# Mutating an antibody against a CHC2 zinc finger protein

The target was a CHC2 zinc finger domain-containing protein from Bacteroidaceae.

Target sequence, possibly a single domain of the protein: MNIETAKQINLADYLHSLGYSPVKQQGINLWYKSPLREETEASFKVNTERNQWYDFGLGKGGGIIELAAHLYATDHVPYLLERIAEQTPHVHPVSFFYGTHALPISIC

Starting antibody Fv, numbered sequentially along each chain: VH: EVKLVESGGGLVQPGGSRKLSCAASGFTFSSYFMAWVRQAPGKGPEWVAFILDDGDDAYYADTVTGRFTISRENAKNTLYLEMSSLRSEDTAMYYCARDKKDGYDPSALDYWGQGTSVTVSS VL: DVVMTQTPLSLPVSLGDQASISCRSSQSLSYRLYASDLHWYLQKPGQSPKLLIYKASNRDSGVPDRFSGSGSGTDFTLKISRVEAEDLGVYFCSQSFGGSYTFGGGTKLEIK

A model of the two together, with the target as the first chain:
Amino acid sequence: MNIETAKQINLADYLHSLGYSPVKQQGINLWYKSPLREETEASFKVNTERNQWYDFGLGKGGGIIELAAHLYATDHVPYLLERIAEQTPHVHPVSFFYGTHALPISIC
Amino acid sequence: EVKLVESGGGLVQPGGSRKLSCAASGFTFSSYFMAWVRQAPGKGPEWVAFILDDGDDAYYADTVTGRFTISRENAKNTLYLEMSSLRSEDTAMYYCARDKKDGYDPSALDYWGQGTSVTVSS
Amino acid sequence: DVVMTQTPLSLPVSLGDQASISCRSSQSLSYRLYASDLHWYLQKPGQSPKLLIYKASNRDSGVPDRFSGSGSGTDFTLKISRVEAEDLGVYFCSQSFGGSYTFGGGTKLEIK
Repeated sequence: MNIETAKQINLADYLHSLGYSPVKQQGINLWYKSPLREETEASFKVNTERNQWYDFGLGKGGGIIELAAHLYATDHVPYLLERIAEQTPHVHPVSFFYGTHALPISIC
Repeated sequence: EVKLVESGGGLVQPGGSRKLSCAASGFTFSSYFMAWVRQAPGKGPEWVAFILDDGDDAYYADTVTGRFTISRENAKNTLYLEMSSLRSEDTAMYYCARDKKDGYDPSALDYWGQGTSVTVSS
Repeated sequence: DVVMTQTPLSLPVSLGDQASISCRSSQSLSYRLYASDLHWYLQKPGQSPKLLIYKASNRDSGVPDRFSGSGSGTDFTLKISRVEAEDLGVYFCSQSFGGSYTFGGGTKLEIK
């Protein structure tokens, strides 16, 4: 997996694979209790069009690689790409079925 | 060239209202976080409000919470600050500023306008 | 709220001197892998502030290499290796951690 492929992974699907579900939805925005800190109010937003997050308690944002960097406490990108791939094995290029349509996986 | 031009300042009586505008050009406005910062005469800058690129979420300094509203119209490349219940301590030069961004992480305010003056006096 | 304290309030220099300005925050600006959210600005008379250093040590585009920033946690420093006439003015530090900005009170760099 390379950086460009990782950035195509749907951030909400990645968060789901880590055990996080949105608390509410407002249009294209999904709100979570932050995976980066303890909180009681949902202040972690995922913009599903931009595929980016913003944590209002931290005043920080990013994409999937930045999220993984903080979760695994490292900025070693090759390591992070391996961890992301392990958590998202079902996110692959488009697949085809005879006589049945398979939905495309999260690609942009 | 990045350009930020504030307008809408002037003399206002205490308890009054004012709406400031900031016209942005020379960059993709809808891709940047924006802020209002004010500076009273002889003082350092004081942050007032901050808004994300999509306009849906904003932060406010405690000194203005409940009285000021930051907003943006991305289609018009314009940032706004609606001010109500104005007090003498709100007297300042008001600057529109762009957040530099590091990916989607806020950073520093890399471009500031020339400012528009608001004076709250009876 | 985070309080930013700058020292000195006034820094008289001769042209060509090294200058050093200190900024201290009331709370640590370090969090996990994030670079410190500490920034430096120069404001010349009659002008709006201009960014010099962002995230403690990164020079903004077009800022001369005689400017350097350093520090972490609560203690930060801006250094000017050889002061030039265009460097005179008021320097502000700021922080942006926690979704807000706060500024220091300023340091006036002026000729002896």

All structures and binding effects described here were predicted by computation, and none was measured.

Variant 1. Light-chain Leu33Ile was predicted to impair binding. In the parent sequence, this CDR-L1 leucine rested against target Ala69, Ala73 and Thr74. Isoleucine is just as large and hydrophobic but branches closer to the backbone, so the result suggested that this patch was sensitive to shape. The variant could not be placed reliably on the target, which left its new contacts unknown, and the mutation was dropped.

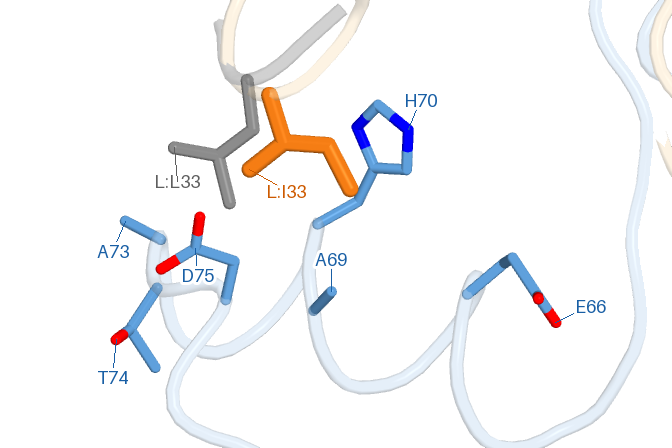
Light-chain Leu33Ile near target Ala69, His70, Ala73 and Thr74, with the old side chain in gray, the new one in orange and target residues in blue. Only one of the repeated predictions is pictured each time, with dashes for its possible hydrogen bonds; only those that persist from model to model count as bonds in the text.

Variant 2. Heavy-chain Asp57Phe/Tyr59Met with light-chain Tyr34Gln was predicted to be deleterious. Heavy-chain Asp57 had formed a salt bridge with target Lys45 and touched Trp31 and Phe56. Nearby, heavy-chain Tyr59 had lain against target Tyr54 and Phe56, hydrogen bonding to the latter's backbone, while light-chain Tyr34 had met target Lys60 and His70. No dependable model of the new complex emerged. Losing the charge or either tyrosine ring could have been responsible, and the parent sequence stayed unchanged.

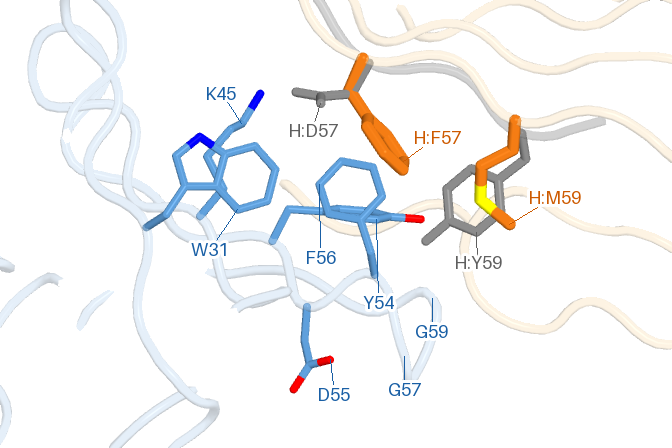
Heavy-chain Asp57Phe/Tyr59Met overlaid on the parent's pose, with target Trp31, Lys45, Tyr54 and Phe56.

Variant 3. Combining heavy-chain Phe33Ile/Asp53Ser with light-chain Gly98Asp was predicted to diminish binding. In the parent, heavy-chain Phe33 touched target Tyr54, heavy-chain Asp53 paired with target Arg50, and light-chain Gly98 made a backbone-to-backbone hydrogen bond with target Leu58. Serine cannot form a salt bridge, and aspartate needs room that glycine does not. Both were plausible costs, but the variant's binding mode was uncertain and no single mutation could be blamed. None was kept.

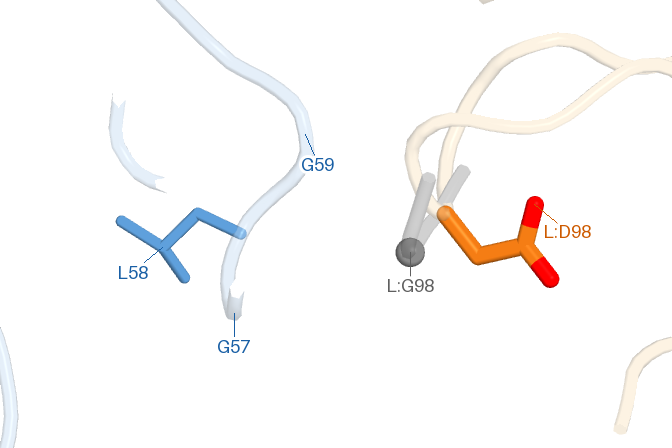
Light-chain Gly98Asp beside target Gly57, Leu58 and Gly59.

Variant 4. Light-chain Arg32Ile/Leu33Phe/Tyr34Leu was predicted to boost binding greatly, and the variant became the parent sequence. Within CDR-L1, Arg32 had hydrogen bonded to the target backbone at Leu36 and His70, whereas Ile32 sat against target His70 and Ala73. Phe33 kept the leucine's contacts with target Ala69, Ala73 and Thr74 and also reached Asp75. Leu34 still touched target Lys60 but gave up His70, which now hydrogen bonded to light-chain Tyr31 as that residue released target Leu36. In the heavy chain, Tyr104 gained a contact with target Glu66, Phe33 lost target Tyr54, and Asp54 lost its hydrogen bond to target Asn47. The likely benefit was better nonpolar coverage of the alanine-bearing patch at the end of a target helix, though the credit belonged to the mutations as a set.

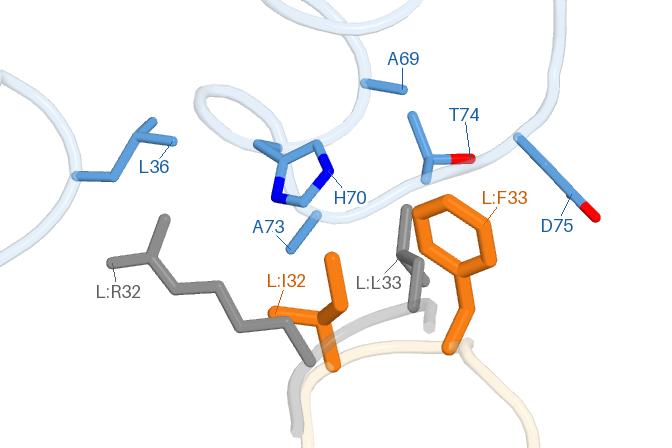
Light-chain Arg32Ile/Leu33Phe with target Leu36, Ala69, His70, Ala73, Thr74 and Asp75.

Variant 5. On its own, light-chain Gly98Thr was predicted to be severely damaging. The glycine, in CDR-L3, had hydrogen bonded through its backbone to that of target Leu58. With the surrounding residues as they were in this parent, a branched side chain may have hindered that close approach, although there was no trustworthy structure to show it. The variant was set aside.

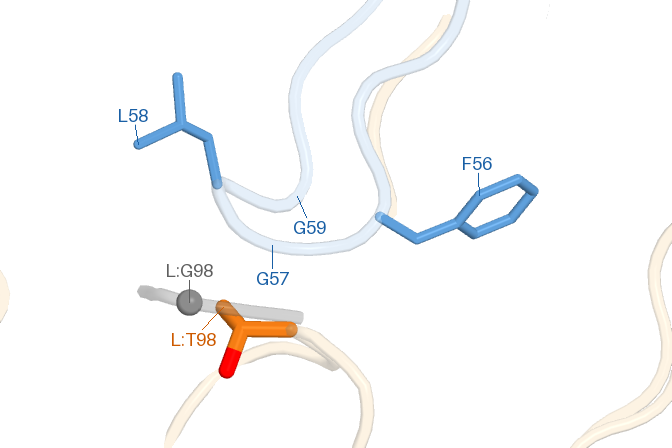
Light-chain Gly98Thr next to target Phe56, Gly57, Leu58 and Gly59.

Variant 6. Heavy-chain Leu52Ala/Asp53Leu/Tyr59Thr, all in CDR-H2, was predicted to impair binding sharply and was discarded. Leu52 had touched target Tyr54, Asp53 had bridged to target Arg50, and Tyr59 had contacted target Tyr54 and Phe56, with a hydrogen bond to the former. The replacements' contacts could not be established. Alanine and threonine would probably cover less of these aromatic rings, and leucine offers an arginine no opposite charge.

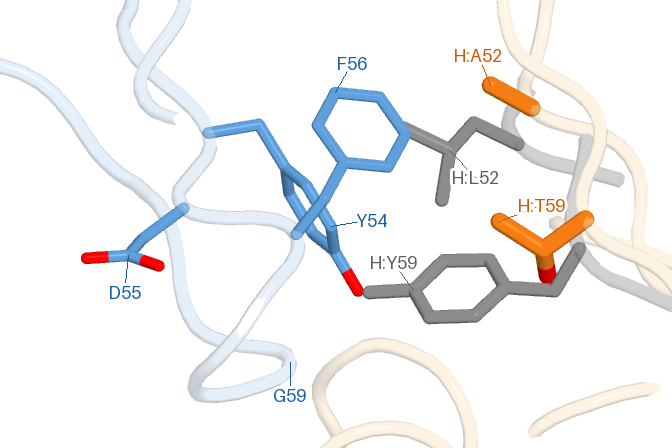
Heavy-chain Leu52Ala/Tyr59Thr superimposed on the parent's pose, near target Tyr54 and Phe56.

Variant 7. Heavy-chain Asp53Tyr together with light-chain Phe33Ile/Gly98Thr was predicted to be highly deleterious. The variant removed the acidic partner of target Arg50 and the ring that covered target Ala69, Ala73, Thr74 and Asp75, and its position on the target was unresolved. Since Gly98Thr alone had fared badly in the same parent, this result said little about the other two mutations. The parent sequence was retained.

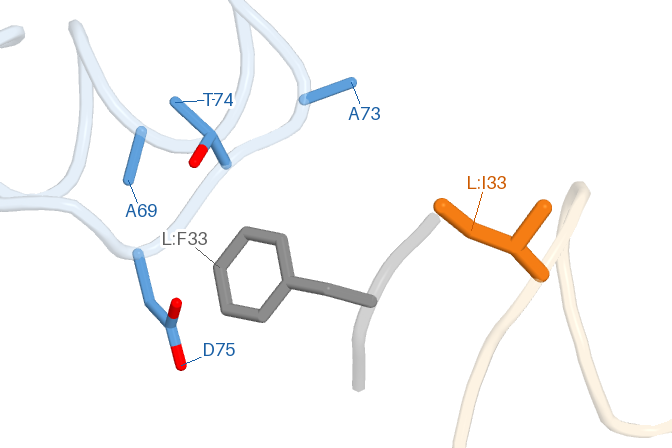
Light-chain Phe33Ile mapped onto the parent's pose, with target Ala69, Ala73, Thr74 and Asp75.

Variant 8. Heavy-chain Pro106Leu was predicted to be beneficial and was carried forward. The CDR-H3 proline had leaned on target Tyr54, while the leucine lay against target Gly59 and formed a backbone-to-backbone hydrogen bond with it. Proline lacks an amide hydrogen and restricts the backbone, so replacing it may have let the loop pair better with the target strand. Consistent with that, heavy-chain Tyr104 gained a backbone hydrogen bond with target Gly61, though it left Glu66. Heavy-chain Phe33 and Asp54 also recovered their respective contacts with target Tyr54 and Asn47.

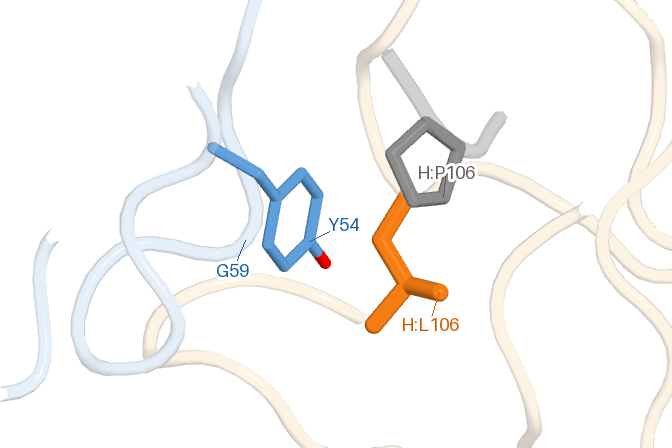
Heavy-chain Pro106Leu with target Tyr54 and Gly59.

Variant 9. Heavy-chain Leu106Pro with light-chain Ile32Arg/Phe33Leu, each a return to the starting residue, was predicted to diminish binding greatly. The mutations took away the leucine bonded to target Gly59 and the pair of side chains covering the patch around target Ala73. No reliable complex was obtained, and the variant was rejected. Only light-chain Tyr34Leu remained of the earlier changes, so that mutation alone did not account for the progress so far.

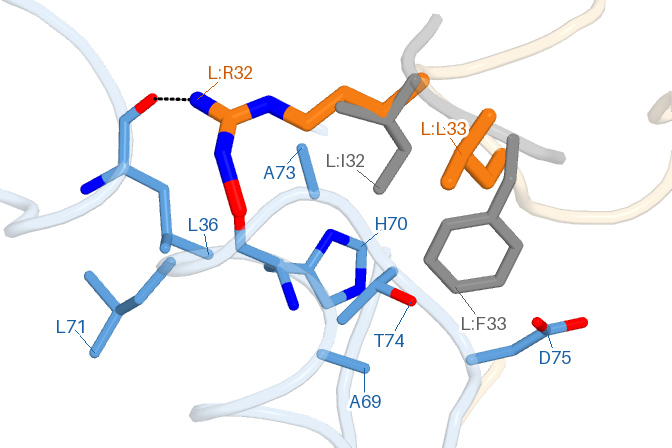
Light-chain Ile32Arg/Phe33Leu near target Leu36, Ala69, His70, Ala73, Thr74 and Asp75.

Variant 10. A variant carrying heavy-chain Asp105Gln and light-chain Phe33His/Gly98Val was predicted to impair binding severely and went no further. Heavy-chain Asp105 had lain against target Lys60 and hydrogen bonded to the backbone of Gly61. Glutamine removed a negative charge beside that lysine, histidine made the ring facing target Ala69 and Ala73 more polar, and valine added bulk near target Leu58. Without a credible model of the variant, these explanations could not be separated.

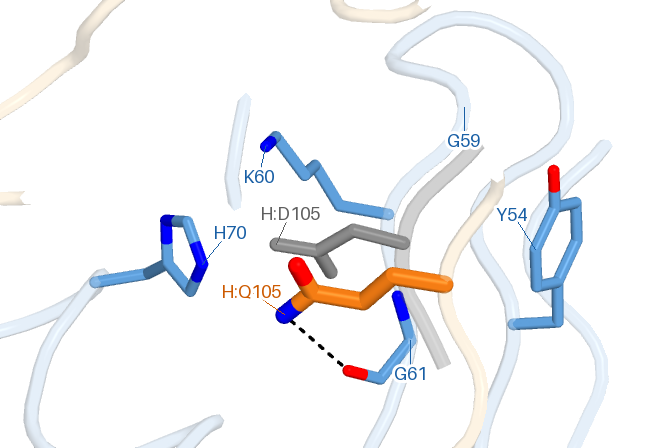
Heavy-chain Asp105Gln among target Tyr54, Gly59, Lys60, Gly61 and His70.

Variant 11. Heavy-chain Phe33Trp plus light-chain Phe97Asp/Gly99Ser was predicted to be very damaging. Heavy-chain Phe33 had contacted target Tyr54, light-chain Phe97 had packed against target Leu58 and Lys60, and light-chain Gly99 had only grazed the target from Phe56 to Gly59. Crowding by tryptophan or serine, or the exchange of a ring for an acid, might explain the result, but the new geometry was too uncertain to tell. The parent sequence stood.

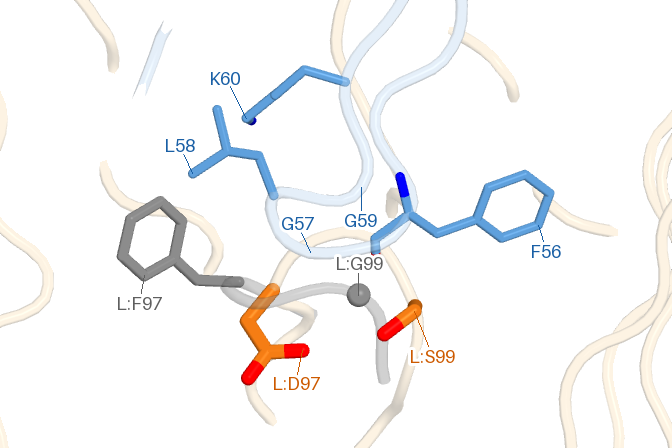
Light-chain Phe97Asp/Gly99Ser overlaid on the parent's pose, along target Phe56 to Lys60.

Variant 12. Heavy-chain Asp99Asn with light-chain Phe97Arg/Gly98Thr was predicted to improve binding, and all three mutations entered the parent sequence. Heavy-chain position 99 had no consistent contact with the target before or after. Light-chain Arg97 merely brushed target Gly57 and Leu58, where the phenylalanine had packed against Leu58 and Lys60. Light-chain Thr98 lost the glycine's hydrogen bond to target Leu58 and only skimmed Phe56 and Gly57. These contacts did not explain the gain. Given its poor showing alone, the effect of Gly98Thr apparently depended on the surrounding sequence, which now also included heavy-chain Leu106.

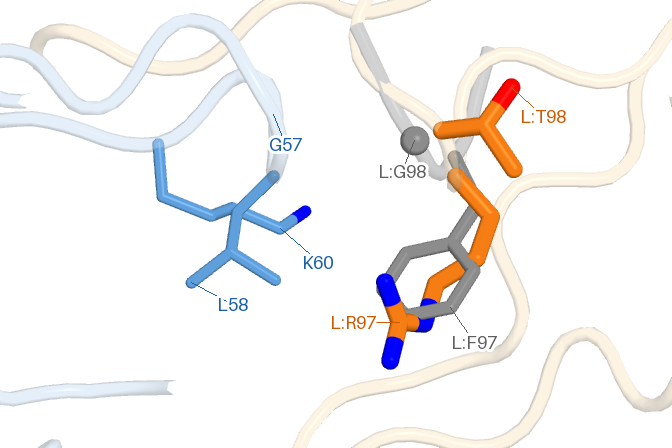
Light-chain Phe97Arg/Gly98Thr with target Gly57, Leu58 and Lys60.

Variant 13. Heavy-chain Asp57Ile/Asp105Leu alongside light-chain Gly99Asn was predicted to be strongly deleterious and was not adopted. The aspartates had faced target Lys45 and Lys60 respectively, and the glycine had lightly touched the target from Phe56 to Gly59. Hydrophobic side chains could supply neither the salt bridge to Lys45 nor a side-chain hydrogen bond to target Gly61. That was a likely cost, although the complex could not be modelled with confidence and the asparagine may also have contributed.

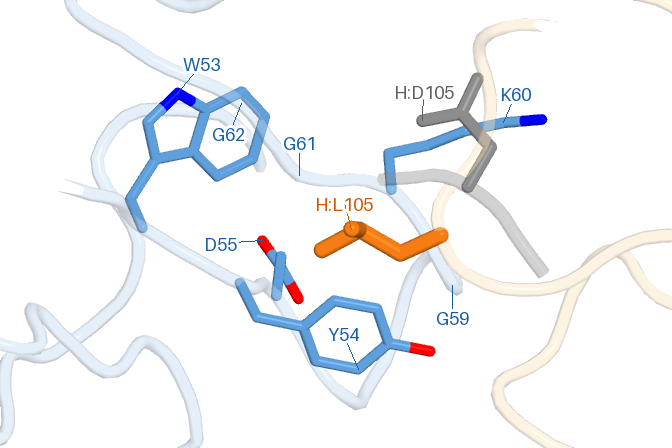
Heavy-chain Asp105Leu superimposed on the parent's pose, near target Tyr54, Gly59, Lys60 and Gly61.

Variant 14. The single mutation heavy-chain Asp57Arg was predicted to diminish binding drastically. The aspartate had nestled against target Trp31, Lys45 and Phe56, forming a salt bridge with the lysine. Arginine's own contacts were undetermined, but it presumably set a longer, positively charged side chain against that lysine. This reading also fitted the unsuccessful variants that included phenylalanine or isoleucine here, and the aspartate was kept.

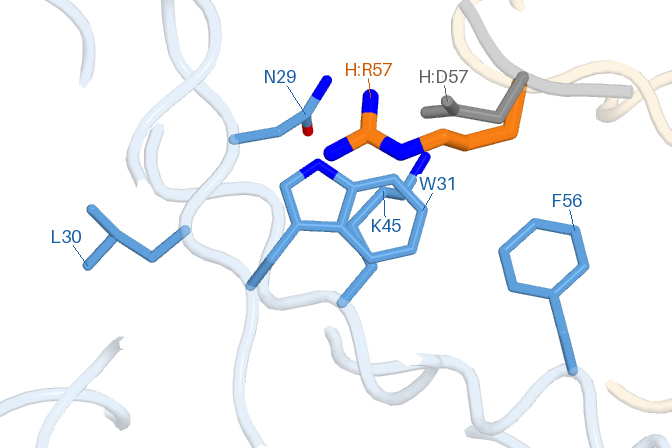
Heavy-chain Asp57Arg mapped onto the parent's pose, with target Asn29, Trp31, Lys45 and Phe56.

The best design overall was variant 12, which carried heavy-chain Asp99Asn/Pro106Leu and light-chain Arg32Ile/Leu33Phe/Tyr34Leu/Phe97Arg/Gly98Thr. Together these mutations were predicted to improve binding greatly over the starting antibody, and the interface was modelled with confidence.

Final sequence: VH: EVKLVESGGGLVQPGGSRKLSCAASGFTFSSYFMAWVRQAPGKGPEWVAFILDDGDDAYYADTVTGRFTISRENAKNTLYLEMSSLRSEDTAMYYCARNKKDGYDLSALDYWGQGTSVTVSS VL: DVVMTQTPLSLPVSLGDQASISCRSSQSLSYIFLASDLHWYLQKPGQSPKLLIYKASNRDSGVPDRFSGSGSGTDFTLKISRVEAEDLGVYFCSQSRTGSYTFGGGTKLEIK

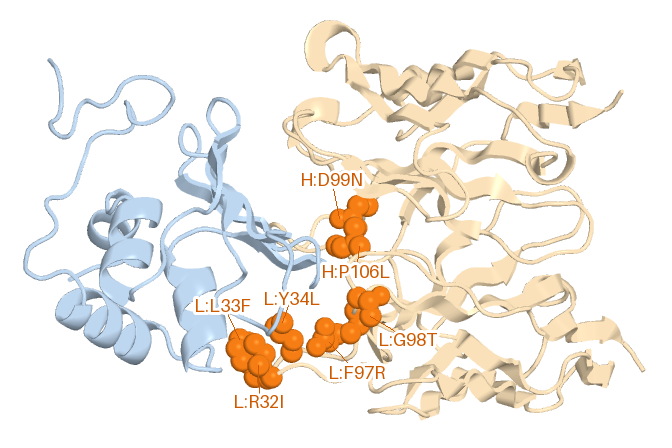
The whole final complex, with the target in pale blue, the antibody in pale orange and side chains that differ from the start as orange spheres.

Against this target, the predictions favored acidic side chains opposite its basic residues: heavy-chain Asp53 at target Arg50, heavy-chain Asp54 and Asp57 at target Lys45, and heavy-chain Asp105 and light-chain Asp37 at target Lys60. Of these, only Asp57 was tested alone. They also favored large hydrophobic or aromatic residues over target Tyr54 and Phe56, supplied by heavy-chain Phe33, Phe50, Leu52 and Tyr59. In CDR-H3, heavy-chain Tyr104 and Leu106 paired with the target backbone at Gly61 and Gly59, with leucine preferred to proline. The patch from target Ala69 to Asp75 was best served by nonpolar light-chain Ile32 and Phe33, with light-chain Tyr31 hydrogen bonding to target His70.

The predictions argued against removing or reversing those interface charges, shrinking the CDR-H2 side chains over the target's aromatic rings, and placing isoleucine at light-chain position 33. Replacing light-chain Gly98 succeeded in only one combination, so a mutation there is best judged together with the residues around it.